Interviewer: The target is a DNA ligase D 3'-phosphoesterase domain-containing protein from Bdellovibrionota, with this sequence: MALEKYRRKRDFSRTPEPASRIGRPIKGADPEEPFFVVQEHHASRLHYDFRLEAEGVLKSWAIPKEPLQDPYVKRLAIETEDHPLEYGSFSGRIPEGEYGAGTVSIWDRGTYRNLMAKKRHPKTLAESMRDGHIEIFLKGKRMKGAFALVRTGEERGKAQWILVKMWDAYVRSSTARAA

The starting minibinder is: QKESYRDLMKELTDFFYNYEGDNEESYRELRRIYRKFAKLLRRYRKEGRDEKEIKRARQQVRILKILLRLMRNRDQ

Co-folded model of the target and the binder:
Amino acid sequence: MALEKYRRKRDFSRTPEPASRIGRPIKGADPEEPFFVVQEHHASRLHYDFRLEAEGVLKSWAIPKEPLQDPYVKRLAIETEDHPLEYGSFSGRIPEGEYGAGTVSIWDRGTYRNLMAKKRHPKTLAESMRDGHIEIFLKGKRMKGAFALVRTGEERGKAQWILVKMWDAYVRSSTARAA
Amino acid sequence: QKESYRDLMKELTDFFYNYEGDNEESYRELRRIYRKFAKLLRRYRKEGRDEKEIKRARQQVRILKILLRLMRNRDQ
């Protein structure tokens, strides 16, 4: 059932997070150009929640380190439960004692294109996720151009992926590689 | 003693936990892990292992090939 894991982890009488909303998504949503969002989450440890609109939900990953425009630096991305579309506009405080307690803010947002849809053997985002290889073109303020997500394994029941900036005109060098 | 699928998955997870960026050393290490998965897949086929186990190993080999390509480069 959609969003079952999301709902099971939360007490909606105690959190301002949206319960479940099958309705109008973020303003300007377009089935031809679904949205993406990255939420900066200051919990016990800072991380970034990367979410892609697909199949009426937000497909989601937790990324421990800030995403970069640098092809030489890959980021671990841990797949998490699907979130309701309305969550893509959420910012605020999750109370102490609740799942994910801390503050959430929007770090980046925009639309994306599924690059696998134009391959010789086209794949939907859902098919790409099942295969463990997603290629997308992000149109954000911070994250721009081609990115890949590649599933590398599973640990403790959570799929592990690597977020990769692909080579294109949007590449930016970073000091993370030099450190 | 031969490494299991689980052993290799832990090795891969440890690799990414310690990963500090693409360079010759990290590429060589990931390629070494890839070769271990390829050897595991060949062994599973010879042993006639369960089809789900073979499929899982085959998919992991494919995924690692993709990742090695993404690490290597840029200009082809």

Designer: All the structures and binding changes here come from computer predictions, not from lab measurements.

Interviewer: What happens in the first step, with R62K and L70Q in the binder's third helix?

Designer: The pair is predicted to impair binding. In the starting design, R62 hydrogen-bonds to the backbone of target D131, and L70 rests against target V164. The variant has no reliable placement on the target, so its contacts can't be read. A polar glutamine may be a poor partner for valine, but this step can't separate the two mutations. The starting design remains the parent, the best so far.

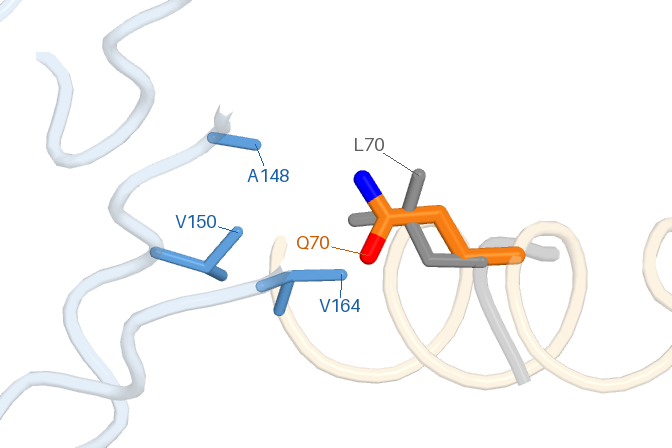
L70Q near target A148, V150 and V164, with the variant laid onto the parent's pose; the old side chain is gray, the new one orange and the target's residues blue. Only one of the repeated predictions is pictured each time, with dashes for its possible hydrogen bonds; the text follows the consensus of the predictions, so the two can differ.

Interviewer: And I63N, in the same helix?

Designer: It is predicted to improve binding greatly. Isoleucine simply lies against V150 on a target strand. Asparagine keeps that contact and adds a hydrogen bond to the backbone of neighboring R151. Elsewhere, binder Q59 gains a hydrogen bond to R151, and L70 picks up target M166. My inference is that this spot, though it looks hydrophobic, offers a backbone partner that an amide can satisfy and a hydrocarbon cannot. This becomes the parent.

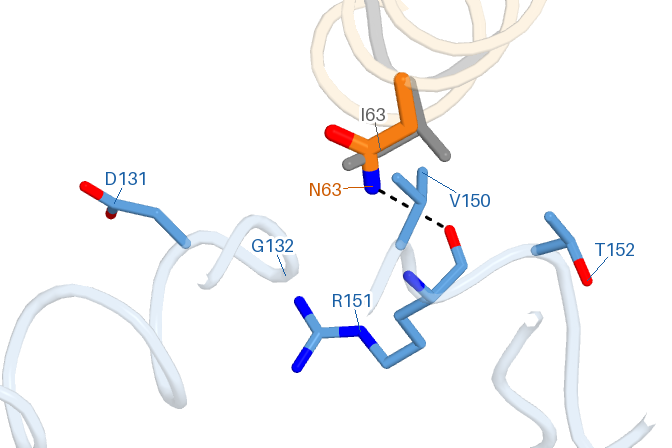
I63N beside target D131, G132, V150, R151 and T152.

Interviewer: What about M9Q in the first helix, with G21V in the loop after it?

Designer: Together they are predicted to improve binding. M9 only grazes target T152 and G153, whereas Q9 hydrogen-bonds to the T152 backbone. V21, like the glycine, makes only glancing contact around target Y72. The loop's contacts shift, though: binder Y19 loses its hold on target Y72 and K74, while E20 gains a salt bridge to K65 and a backbone-to-backbone hydrogen bond with K74. Binder F16 also meets K74. The new amide could be responsible, or valine restricting the loop, or both. Both mutations carry forward into the new parent.

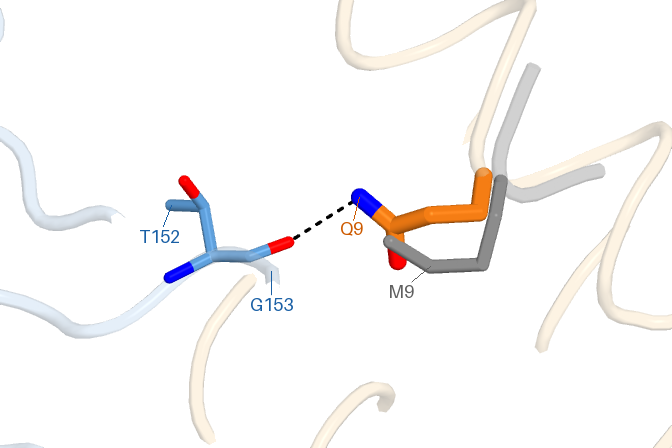
M9Q next to target T152 and G153.

Interviewer: How does K10Q fare?

Designer: Predicted binding is essentially unchanged. Neither lysine nor glutamine at this first-helix position keeps any contact with the target, so the lost charge apparently matters little. The parent stays.

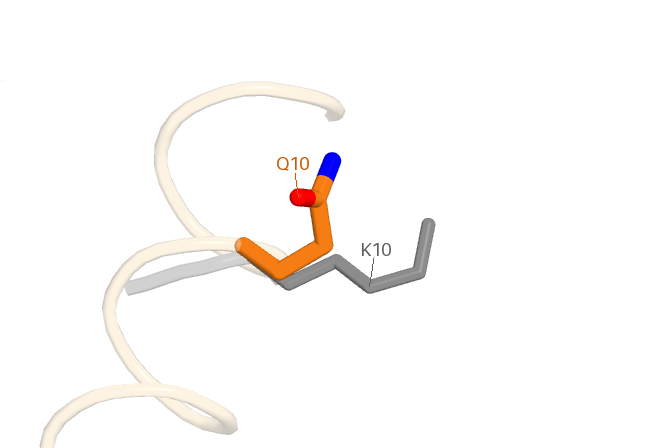
K10Q, with no target residue close enough to be drawn.

Interviewer: Suppose the third helix takes R62Y and N63D.

Designer: That is predicted to impair binding severely, and the parent is kept. R62 now sits near the like charge of target K123, and tyrosine removes that pairing but finds no lasting contact. D63 touches target R151 but loses the backbone hydrogen bond and the V150 packing, and binder Q59 stops packing against target D131. Aspartate is shaped like asparagine but normally can't donate a hydrogen bond, which could explain the damage. R62Y may share the blame.

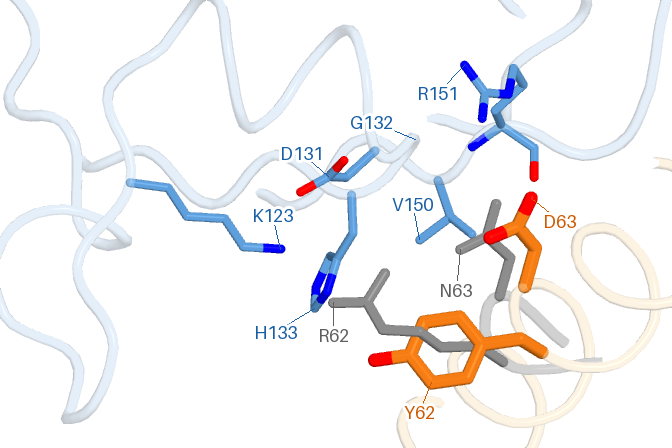
N63D and R62Y among target K123, D131, G132, H133, V150 and R151.

Interviewer: What does L12V do in the first helix?

Designer: It leaves predicted binding about where it was. Leucine packs against target T152, which the shorter valine hardly reaches. Binder Q60 also loses its packing on T152, while L67 gains contact with target I162. Those shifts may offset each other, and the parent keeps leucine.

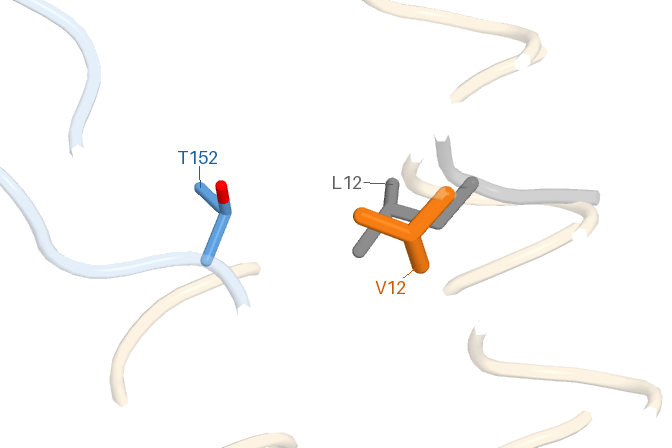
L12V beside target T152.

Interviewer: And R62K combined with R74D, near the binder's C-terminus?

Designer: No real change in binding is predicted, so neither is kept. K62 is still a positive charge near target K123. Binder R74 lies against target Y72 and W167, and aspartate gives up both contacts. Since R62K is tolerated here, L70Q looks the likelier culprit in the first step, although the parent was different then.

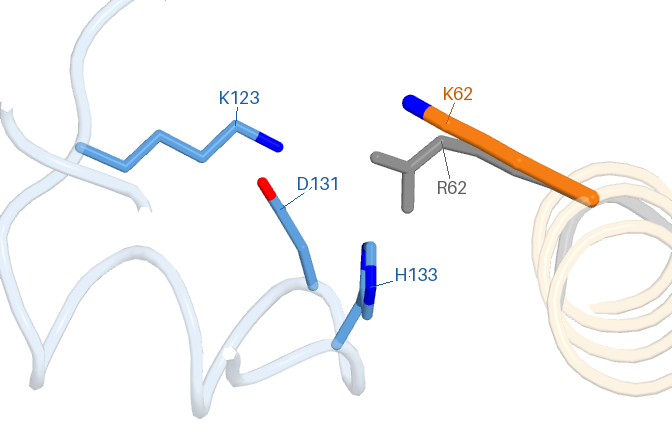
R62K near target K123, D131 and H133.

Interviewer: What comes of Y17Q, in the first helix, with D22S in the following loop?

Designer: Predicted binding holds level. Y17 only brushes target L76, and glutamine loses that. S22 retains the aspartate's packing and backbone hydrogen bond with target Y72, and replaces the salt bridge to target K74 with a hydrogen bond. The backbones of binder E20 and V21 gain hydrogen bonds to K74 too. The loop seems able to hold that lysine without a charge at position 22. The parent is unchanged.

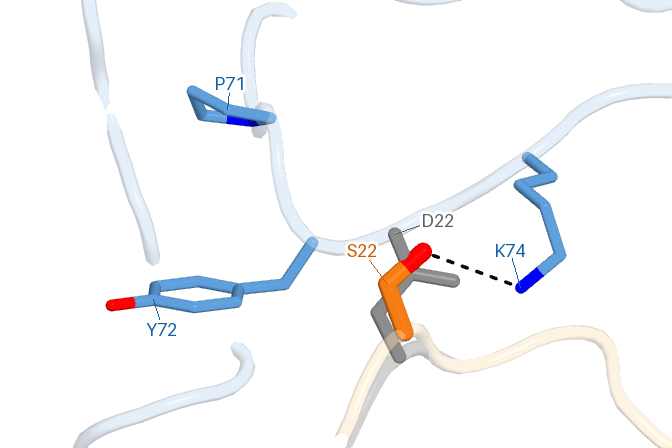
D22S with target P71, Y72 and K74.

Interviewer: What if R74D is made alone?

Designer: It is predicted to be neutral. Here the aspartate still touches target Y72 but loses W167, and binder Q59 loses its contacts with target D131. Arginine's long, flat-ended side chain suits aromatic neighbors, yet that packing appears dispensable. The mutation isn't adopted.

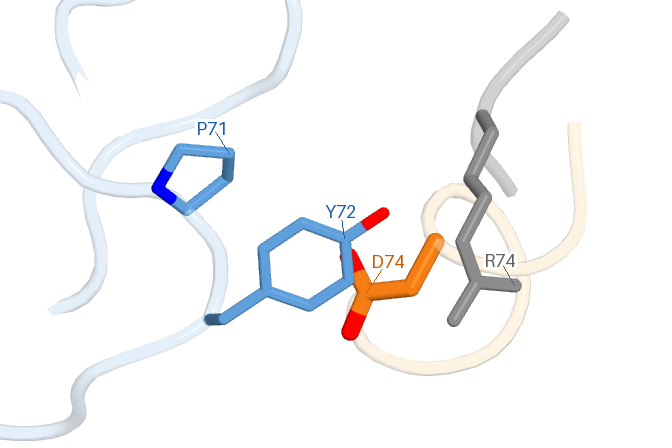
R74D near target P71 and Y72, with the parent laid onto the new pose.

Interviewer: How about F15Y in the first helix and Q60A in the third?

Designer: The prediction shows little difference in binding, and the parent stands. Neither ring at position 15 engages the target. Alanine removes Q60's packing and hydrogen bond to the backbone of target T152. Meanwhile binder Q9 meets target G153, T13 hydrogen-bonds to Q160, and L67 reaches I162. These may compensate, so losing a backbone hydrogen bond need not be costly.

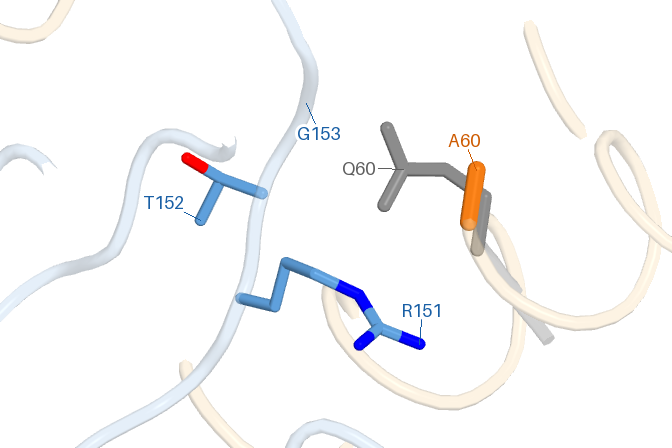
Q60A beside target R151, T152 and G153.

Interviewer: What happens when N63Q lengthens that side chain by one carbon?

Designer: Binding is predicted to stay about the same. Glutamine preserves the packing on target V150 and the hydrogen bond to the R151 backbone, and adds one to the G132 backbone. Binder I66 gains contact with V150, while Q59 loses its packing on D131. This suggests that a neutral amide matters more than its exact length. With no clear gain, N63 stays.

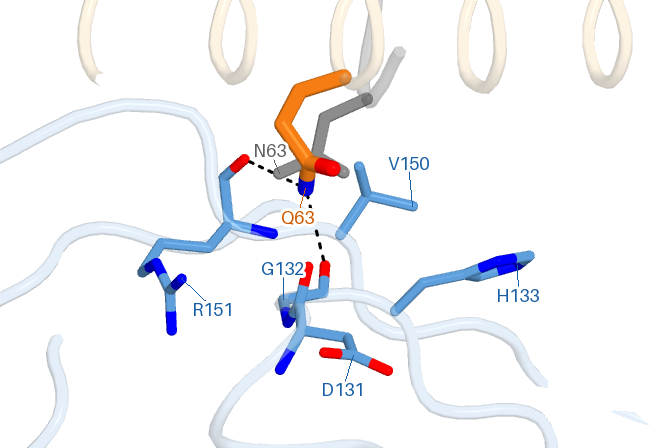
N63Q among target D131, G132, H133, V150 and R151.

Interviewer: And D22E in the loop, together with N63D?

Designer: This combination is predicted to impair binding sharply, so it is dropped. E22 keeps the contacts with target Y72 but loses the salt bridge to K74, and binder F16 leaves K74 as well. D63 has no hydrogen bond to the R151 backbone and only skims its surroundings. Both variants carrying N63D fare badly, which points toward the aspartate, perhaps also because target D131 puts a like charge nearby. Still, each includes another mutation, so D22E can't be cleared.

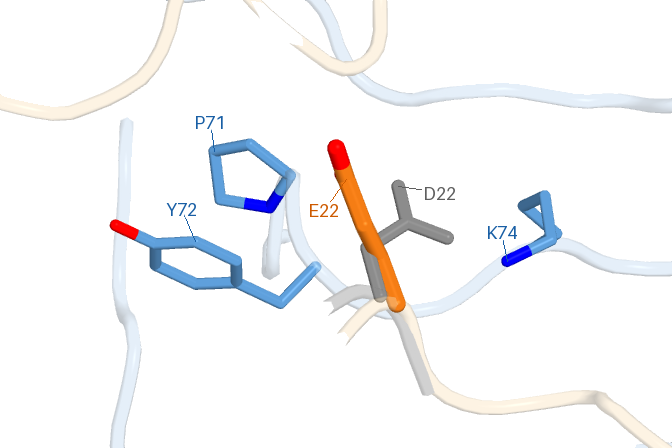
D22E next to target P71, Y72 and K74.

Interviewer: What about T13L in the first helix, with N73R in the C-terminal tail?

Designer: They are predicted to neither improve nor impair binding noticeably. Threonine grazes target E155, and leucine extends that light touch to E154 and Q160, a polar patch that probably offers it little. N73 just reaches target W167, whereas arginine lies against Y72. Binder L67 also meets target I162, but the added packing brings no evident benefit, and the parent remains.

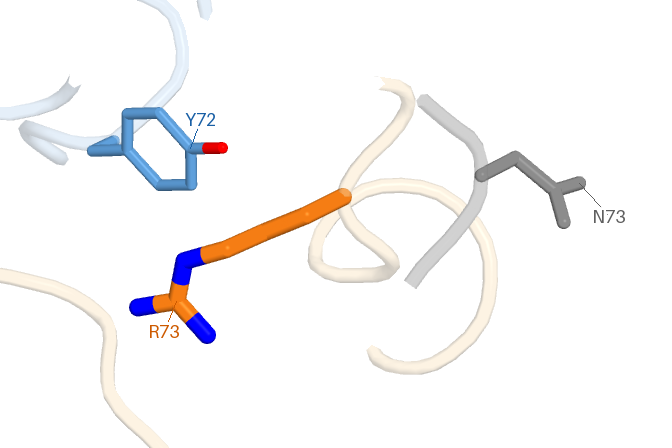
N73R beside target Y72, with the parent laid onto the new pose.

Interviewer: How does Q1H turn out?

Designer: Predicted binding hardly moves. The binder's N-terminal residue has no lasting target contact as either glutamine or histidine, so the mutation is left behind.

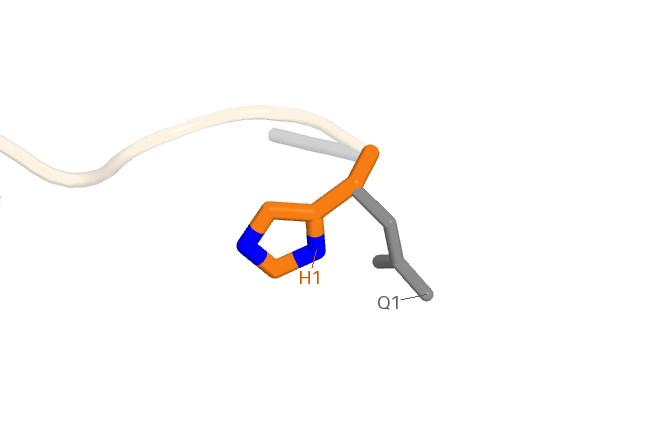
Q1H, with no target residue near enough to be drawn.

Interviewer: And N73E with R74T, both in the tail?

Designer: These leave predicted binding much as it is, and aren't kept. E73 brushes target W167 just as asparagine does. T74 gives up the arginine's packing on target Y72 and W167, retaining only a faint touch on the tryptophan. That fits a tail that contributes little.

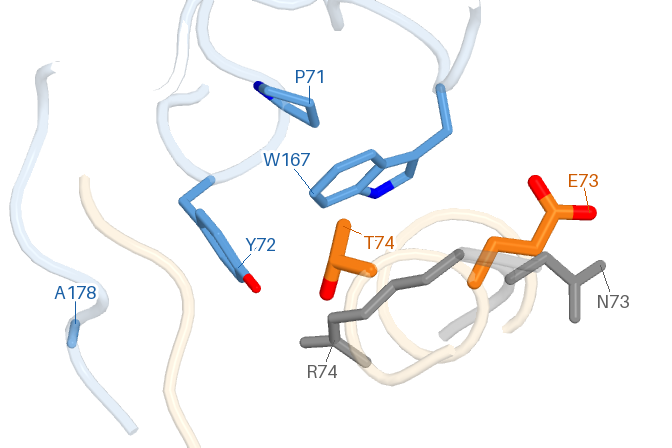
R74T and N73E near target P71, Y72, W167 and A178.

Interviewer: Which design comes out best overall?

Designer: The one carrying M9Q, G21V and I63N. It is predicted to bind far better than the start, with a confidently modelled interface. Its sequence is: QKESYRDLQKELTDFFYNYEVDNEESYRELRRIYRKFAKLLRRYRKEGRDEKEIKRARQQVRNLKILLRLMRNRDQ

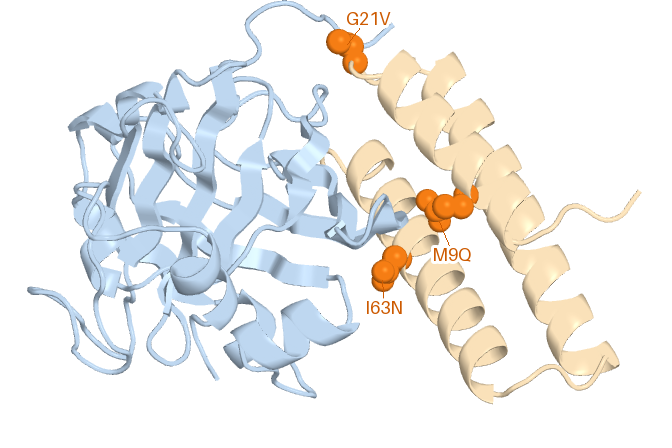
The final complex, with the target pale blue, the binder pale orange and the side chains that differ from the start as orange spheres.

Interviewer: So what does this target want from a binder?

Designer: Above all, the predictions favor a neutral amide at binder position 63, asparagine or glutamine, that packs against target V150 and hydrogen-bonds to the R151 backbone. They also favor Q9 and V21 as a pair, with Q9 bonding to the T152 backbone and the loop using E20 and D22 to hold target K65, Y72 and K74. Serine appears acceptable at 22.

Hydrophobic side chains support these polar contacts: binder F16 against target K74, T152 and I162, I66 against H133, and L70 against M166. F16 and I66 are never varied, so their importance is inferred from contacts alone. Binder positions 1, 10, 12, 13, 15, 17, 60, 73 and 74 tolerate the substitutions tried.

The predictions argue against returning to isoleucine at 63 and, with the caution due to paired mutations, against aspartate there or glutamine at 70. Extra contacts at the edges of the interface are not enough, in these models, to improve binding.